Client: My target is a putative antibiotic biosynthesis monooxygenase from bacteria: MIVMIVVRITLNVRAEKQMELLQTLLSLIEPVKKEKGCKSYAIFCDIKDKNSFCIMEEWTTQKDLNRHLKSLRFGVLLGTKPLLQKPPIVRIHTKAGVQGMAAVEEARAQGGE

The starting nanobody is: DVQLVESGGGLVQAGGSLGLSCAASGTISLILAMGWYRQAPGKQREMVATSFIGGYTEYADSAKGRFTISRDNAKNTVYLQMNSLKPEDTAVYYCNYLVLLADRTAKEYWGQGTQVTVSS

The two are predicted to dock like this:
Amino acid sequence: MIVMIVVRITLNVRAEKQMELLQTLLSLIEPVKKEKGCKSYAIFCDIKDKNSFCIMEEWTTQKDLNRHLKSLRFGVLLGTKPLLQKPPIVRIHTKAGVQGMAAVEEARAQGGE
Amino acid sequence: DVQLVESGGGLVQAGGSLGLSCAASGTISLILAMGWYRQAPGKQREMVATSFIGGYTEYADSAKGRFTISRDNAKNTVYLQMNSLKPEDTAVYYCNYLVLLADRTAKEYWGQGTQVTVSS
Repeated sequence: MIVMIVVRITLNVRAEKQMELLQTLLSLIEPVKKEKGCKSYAIFCDIKDKNSFCIMEEWTTQKDLNRHLKSLRFGVLLGTKPLLQKPPIVRIHTKAGVQGMAAVEEARAQGGE
Repeated sequence: DVQLVESGGGLVQAGGSLGLSCAASGTISLILAMGWYRQAPGKQREMVATSFIGGYTEYADSAKGRFTISRDNAKNTVYLQMNSLKPEDTAVYYCNYLVLLADRTAKEYWGQGTQVTVSS
């Protein structure tokens, strides 16, 4: 049975930075889709709040997700923090439960081992 | 296409300082990230410092407090100021750019590397 991991990332952009955030996120779609273990990568905008974006990701294994979380491309996503009204909200759903931004920070601090 | 030119490597005594630079040329729409990686003999290449488009920076634990990454967007150039150098900093240093090209694809580019040697 294949374990699927779902990542939801919520980004609330400052109104004057909406286009800059959108251009940055669009640049990530094809590269992330090509990463090993990426089942899907999609970007959504709230119909009622044009400053609210959501990224939905699906990954086959924890190992593949961890590689993604350490990647330069995920760092670009984190680099959008100055464009946001508040810090990004990350939810990682696995069989074991739900993790947040702390799991991202721990993965990136561990290095390549 | 994009080309990277690194400079500033060399031999320094332990405790000394060294500045690296890496300039990008070619057709560039936007630079999403600029960074420095290093590889010592017998070890895997590791990130040293990265500067992201929004001004966010990350440093390896081994570099925090000693190394400073900076960028000049007008010149498409990234710098690494390395202070309080130790023999374990000896490695080939590579610059790495993540670039958004005119066709809206994002591509990584690597420099050829510059040797940094820190003598005890």

How does it sit?

Consultant: All structures and binding outcomes here are predictions, with no measurements behind them. Numbering is sequential along each chain, not by an antibody scheme.

The nanobody lies against a largely helical surface. In CDR1, L32 touches target V76. In CDR2, F52 covers target L72, G75 and V76, Y56 meets target L78 and G79, and E58 forms a salt bridge with target R108. In CDR3, L98 and E108 contact target L72, while L100 and A106 reach target S27 and P31, respectively. Each variant mutates the template, the best nanobody so far.

Client: What happens with L32F and L100I?

Consultant: Predicted affinity decreases. The leucines rest on target V76 and S27, and their replacements may fit less well, but the variant cannot be placed reliably.

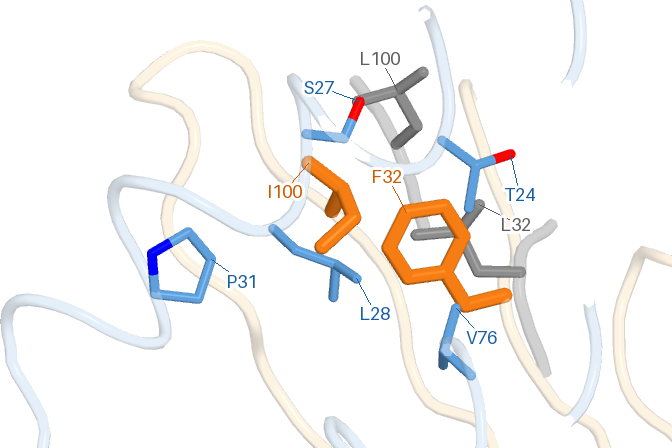
L32F and L100I near target S27 and V76, with old side chains gray, new ones orange and target residues blue. Dashes in these pictures mark polar contacts in a single prediction; a bond that most other predictions lack is treated as absent in the text.

Client: And F52M with L98N?

Consultant: This is a poorer predicted binder, with no dependable pose. Losing a ring and adding a polar amide plausibly weakens the hydrophobic cover over target L72.

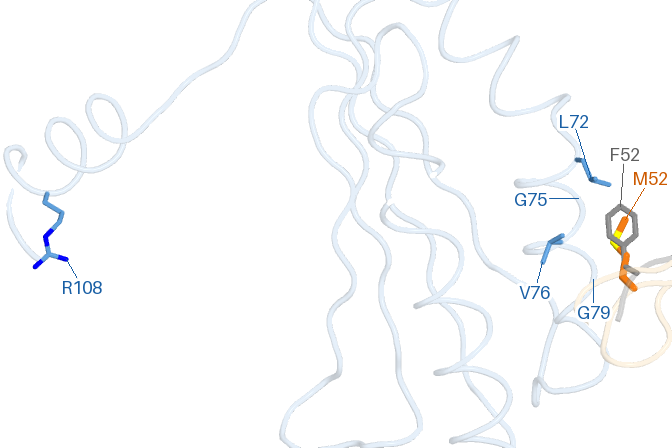
F52M beside target L72, G75 and V76.

Client: F52P alone?

Consultant: It is predicted to bind worse. Its placement is uncertain, but proline probably cannot span target L72, G75 and V76 as phenylalanine does.

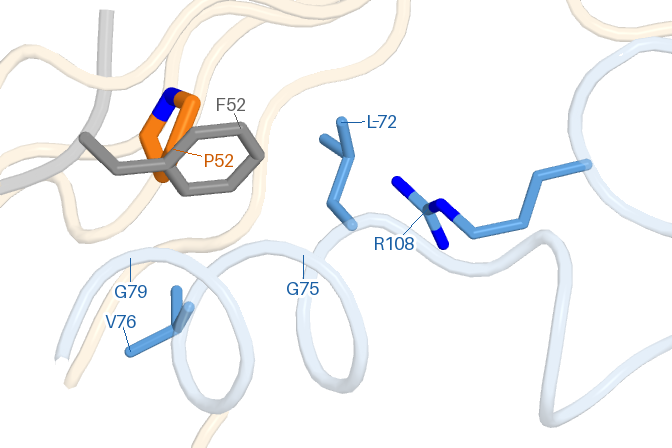
F52P with target L72, G75 and V76.

Client: How about F52Y with L98F?

Consultant: Predicted affinity increases greatly, and this becomes the template. Binder Y52 keeps the old ring's contacts, adds target G79 and hydrogen-bonds to target R108. Where leucine met only target L72, F98 also reaches target L28, P31, R73 and V76. Both the hydroxyl and the broader nonpolar surface may help, though their shares cannot be separated.

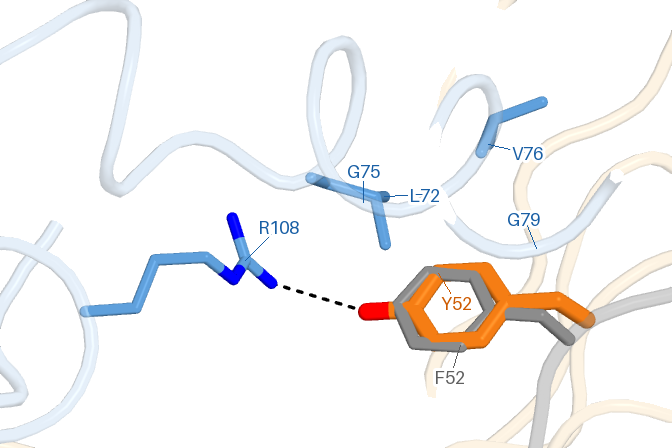
F52Y among target L72, V76, G79 and R108.

Client: What do K107Y and E108A do?

Consultant: The variant is predicted to bind far worse and has no trustworthy pose. Binder K107 has no steady target contact, whereas binder E108 leans on target L72, so trimming the glutamate may be the costlier mutation.

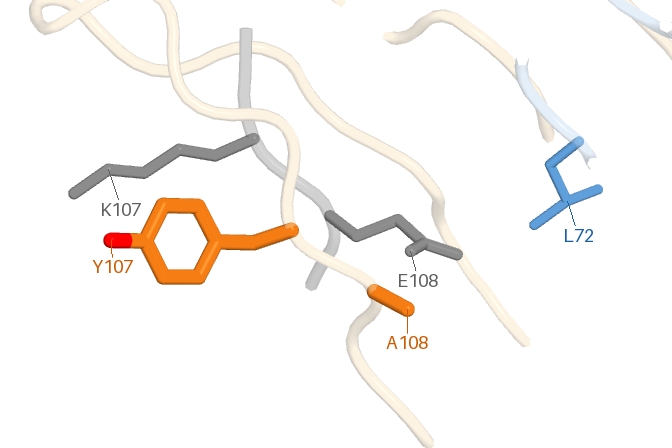
E108A and K107Y with target L72.

Client: L30S and N96E?

Consultant: Predicted affinity decreases. Serine loses the contact that binder L30 makes with target Q23. Position 96 only grazes target L72 before and after, so contacts say little about the added charge.

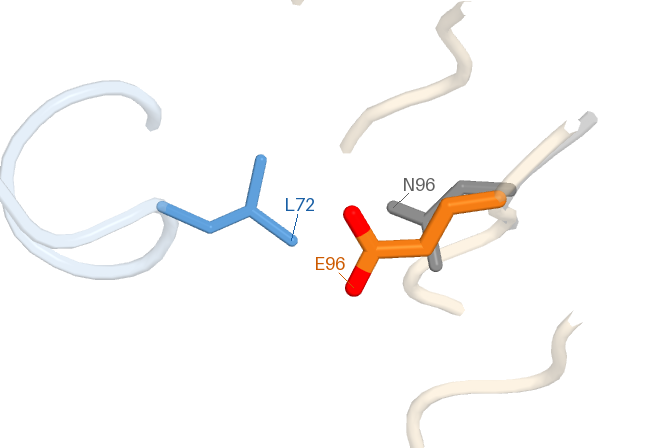
N96E near target L72.

Client: What about L32F with F98I?

Consultant: That is a much poorer predicted binder, with an unresolved pose. Isoleucine probably cannot match the ring's reach across target L28, L72 and V76. L32F, which replaces a leucine touching target S27 and V76, may also contribute.

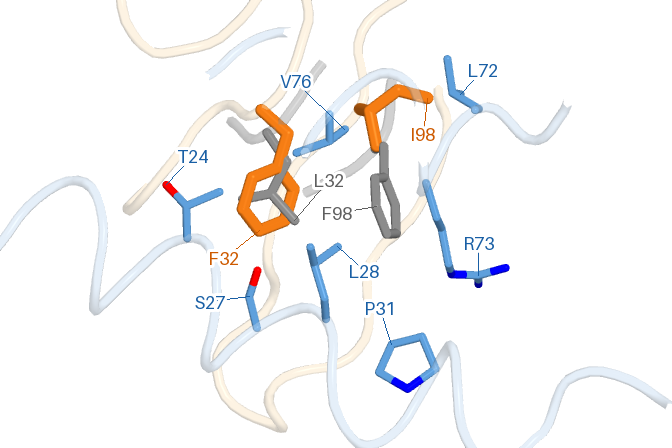
F98I and L32F facing target S27, L28, L72 and V76.

Client: Y52D and I53Y?

Consultant: Predicted affinity decreases sharply, and no reliable placement emerges. Aspartate would put a charge where tyrosine covers nonpolar target L72 and V76. Binder I53 only brushes the target, so its role is unclear.

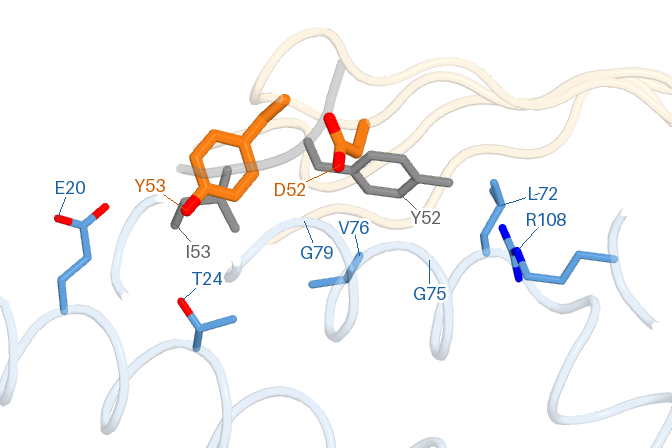
Y52D and I53Y near target E20, T24, V76 and R108.

Client: And Y56W?

Consultant: This is a better predicted binder and the new template. Tryptophan retains target L78 and G79 and extends to target K81 and P82. The larger ring's reach likely explains the gain, even though binder F98 loses touch with target P31.

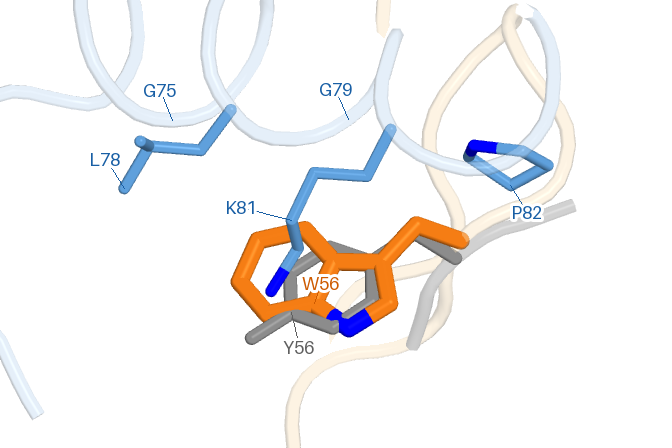
Y56W beside target L78, G79, K81 and P82.

Client: How does G54P with E58K fare?

Consultant: It is predicted to bind much worse, without a settled pose. Lysine replaces the salt bridge to target R108 with likely repulsion. Proline may also strain the loop where glycine skims target G79 and L83.

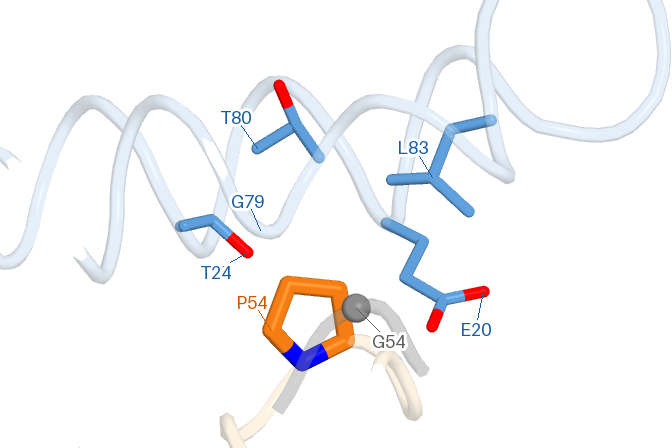
G54P near target E20, G79 and L83.

Client: S29R with G54F?

Consultant: This variant is predicted to bind far better and becomes the template. Where glycine made only glancing contact, F54 nestles against target T24, T80, P82 and L83. Nearby contacts rearrange: binder W56 trades target K81 and P82 for G75, Y52 leaves target G79, and F98 picks up target L28. Position 29 has no steady contact either way, so added packing at 54 is the likelier cause, although neither mutation appears alone.

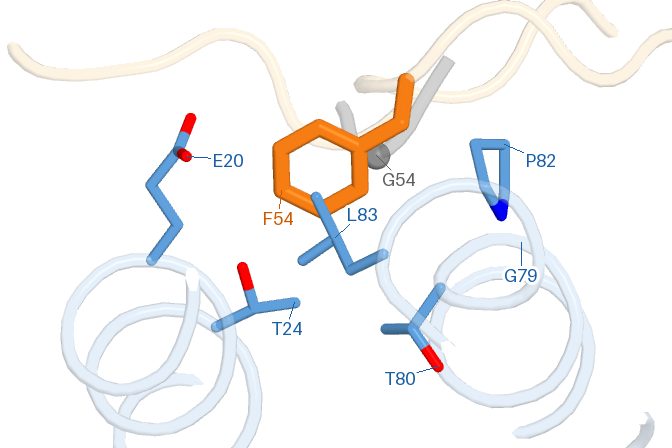
G54F among target T24, T80, P82 and L83.

Client: What follows from Y52F and F98S?

Consultant: Predicted affinity decreases steeply, leaving the pose uncertain. Phenylalanine lacks the hydroxyl for bonding to target R108, and serine is presumably too small to replace the ring lying on target L28, L72, R73 and V76.

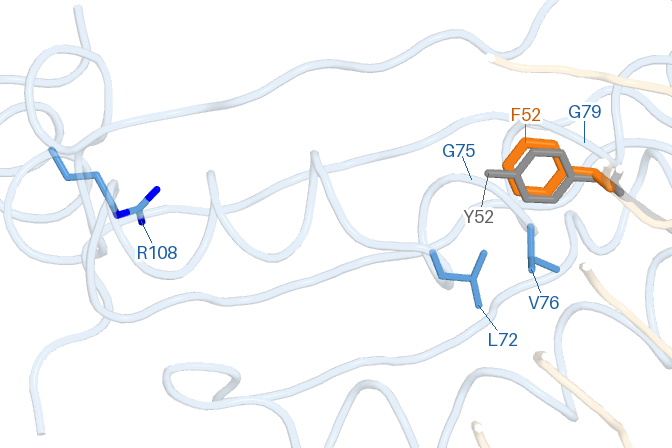
Y52F with target L72, V76 and R108.

Client: Y52L and F54Y?

Consultant: They make a far poorer predicted binder. Binder Y54 gains a hydrogen bond to target E20 but loses target T24, while L52 gives up target L72, V76 and the R108 bond. New contacts, including some from the nanobody framework, apparently cannot compensate.

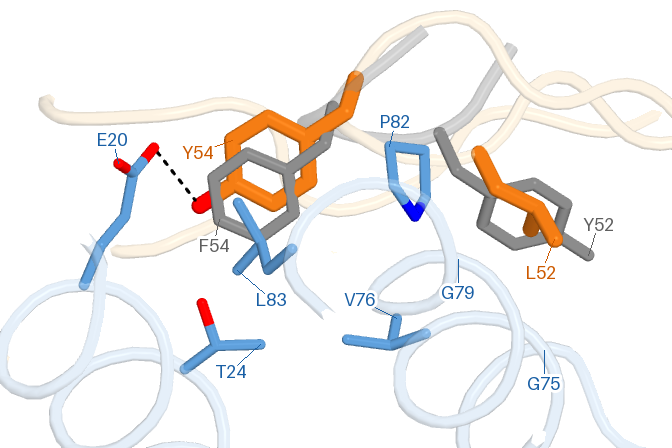
F54Y and Y52L near target E20, T24, V76 and P82.

Client: And Y52P by itself?

Consultant: It is predicted to bind far worse. Proline touches only target G75 and G79, losing L72, V76 and the R108 bond, and binder L30 and L32 lose contacts too. This single mutation suggests that tyrosine helps seat the wider interface.

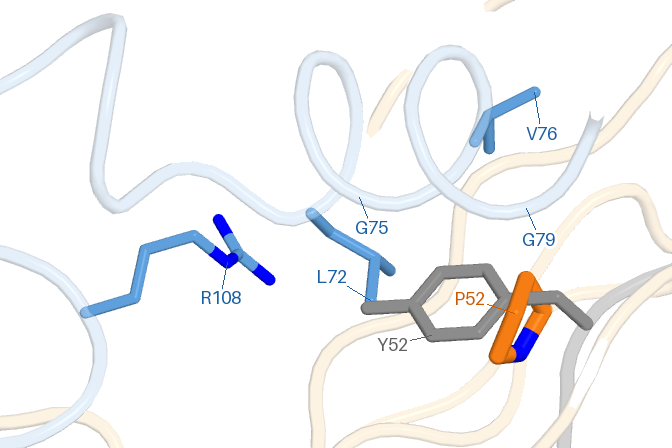
Y52P beside target L72, G75, G79 and R108.

Client: What about T50N with F54V?

Consultant: Predicted affinity decreases greatly. Valine keeps target P82 and L83 but seems too short for T24 and T80, and binder Y52 slips off target L72. Position 50 hardly touches target L72 in either form, leaving its effect unexplained.

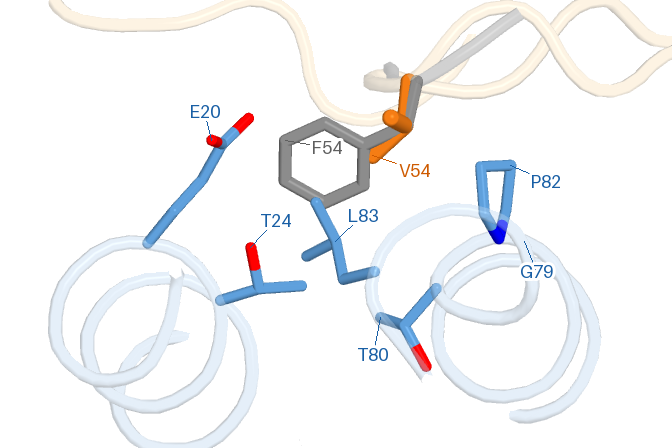
F54V facing target T24, T80, P82 and L83.

Client: Y52L with F54T?

Consultant: This is a much poorer predicted binder, and its pose shifts. Threonine hydrogen-bonds to the backbone of target G79 but loses the ring's packing, while leucine lets go of target L72 and R108. The polar bond seems a weak substitute for that aromatic surface.

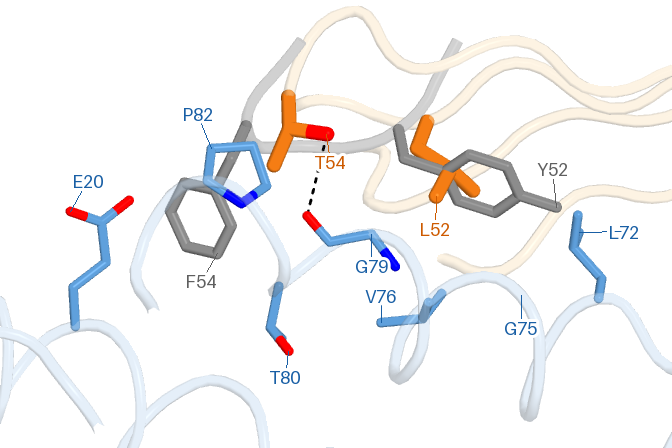
Y52L and F54T near target L72, V76, G79 and T80.

Client: And L30F with Y52R?

Consultant: The pair is predicted to bind far worse, with no credible placement. Arginine would bring positive charge near target R108, tyrosine's hydrogen-bond partner. L30F may also disturb the contact with target Q23.

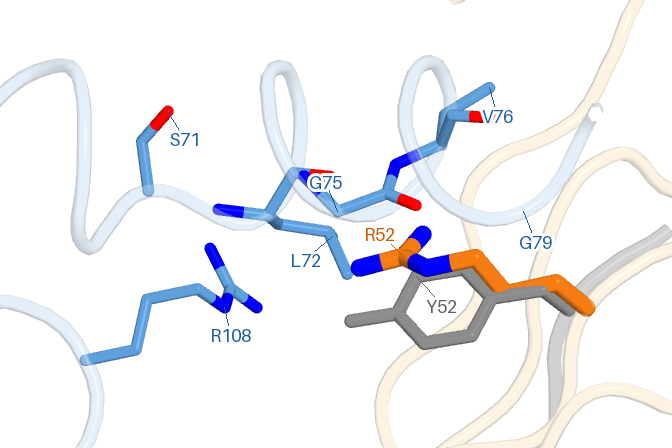
Y52R laid onto the template's pose, near target L72, V76 and R108.

Client: Which design is best overall?

Consultant: The template carrying S29R, F52Y, G54F, Y56W and L98F has a confidently modelled interface and is predicted to bind far better than the start. Its sequence is: DVQLVESGGGLVQAGGSLGLSCAASGTIRLILAMGWYRQAPGKQREMVATSYIFGWTEYADSAKGRFTISRDNAKNTVYLQMNSLKPEDTAVYYCNYFVLLADRTAKEYWGQGTQVTVSS

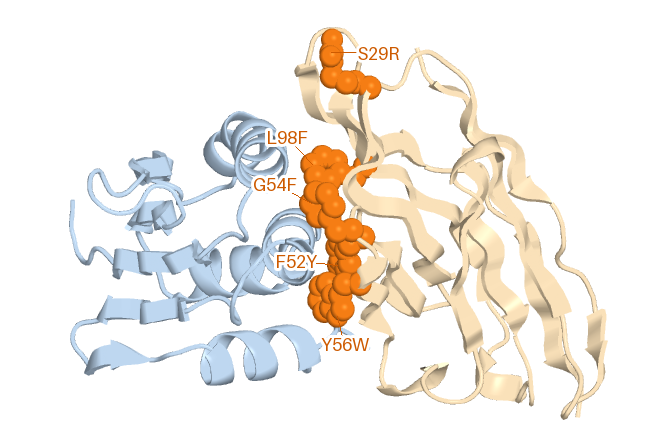
The whole final complex, with the target pale blue, the binder pale orange and side chains that differ from the start as orange spheres.

Client: So what does this target want from a binder?

Consultant: The predictions favor aromatic side chains spread over its helical surface. Tyrosine at binder position 52 covers target L72, G75 and V76 while bonding to target R108. Phenylalanine suits position 54, against target T24, T80, P82 and L83, and position 98, against target L28, L72, R73 and V76. Tryptophan at 56 lies over target G75, L78 and G79, where the glycines probably leave room for a broad ring.

Around these, the predictions favor keeping binder L30 and L32, plus the glutamates that form salt bridges: binder E58 with target R108, and binder E108 with target R73. They disfavor proline at 52. Smaller replacements for the rings, charge at 52 and removal of either glutamate also look unfavorable, though that evidence comes from paired mutations.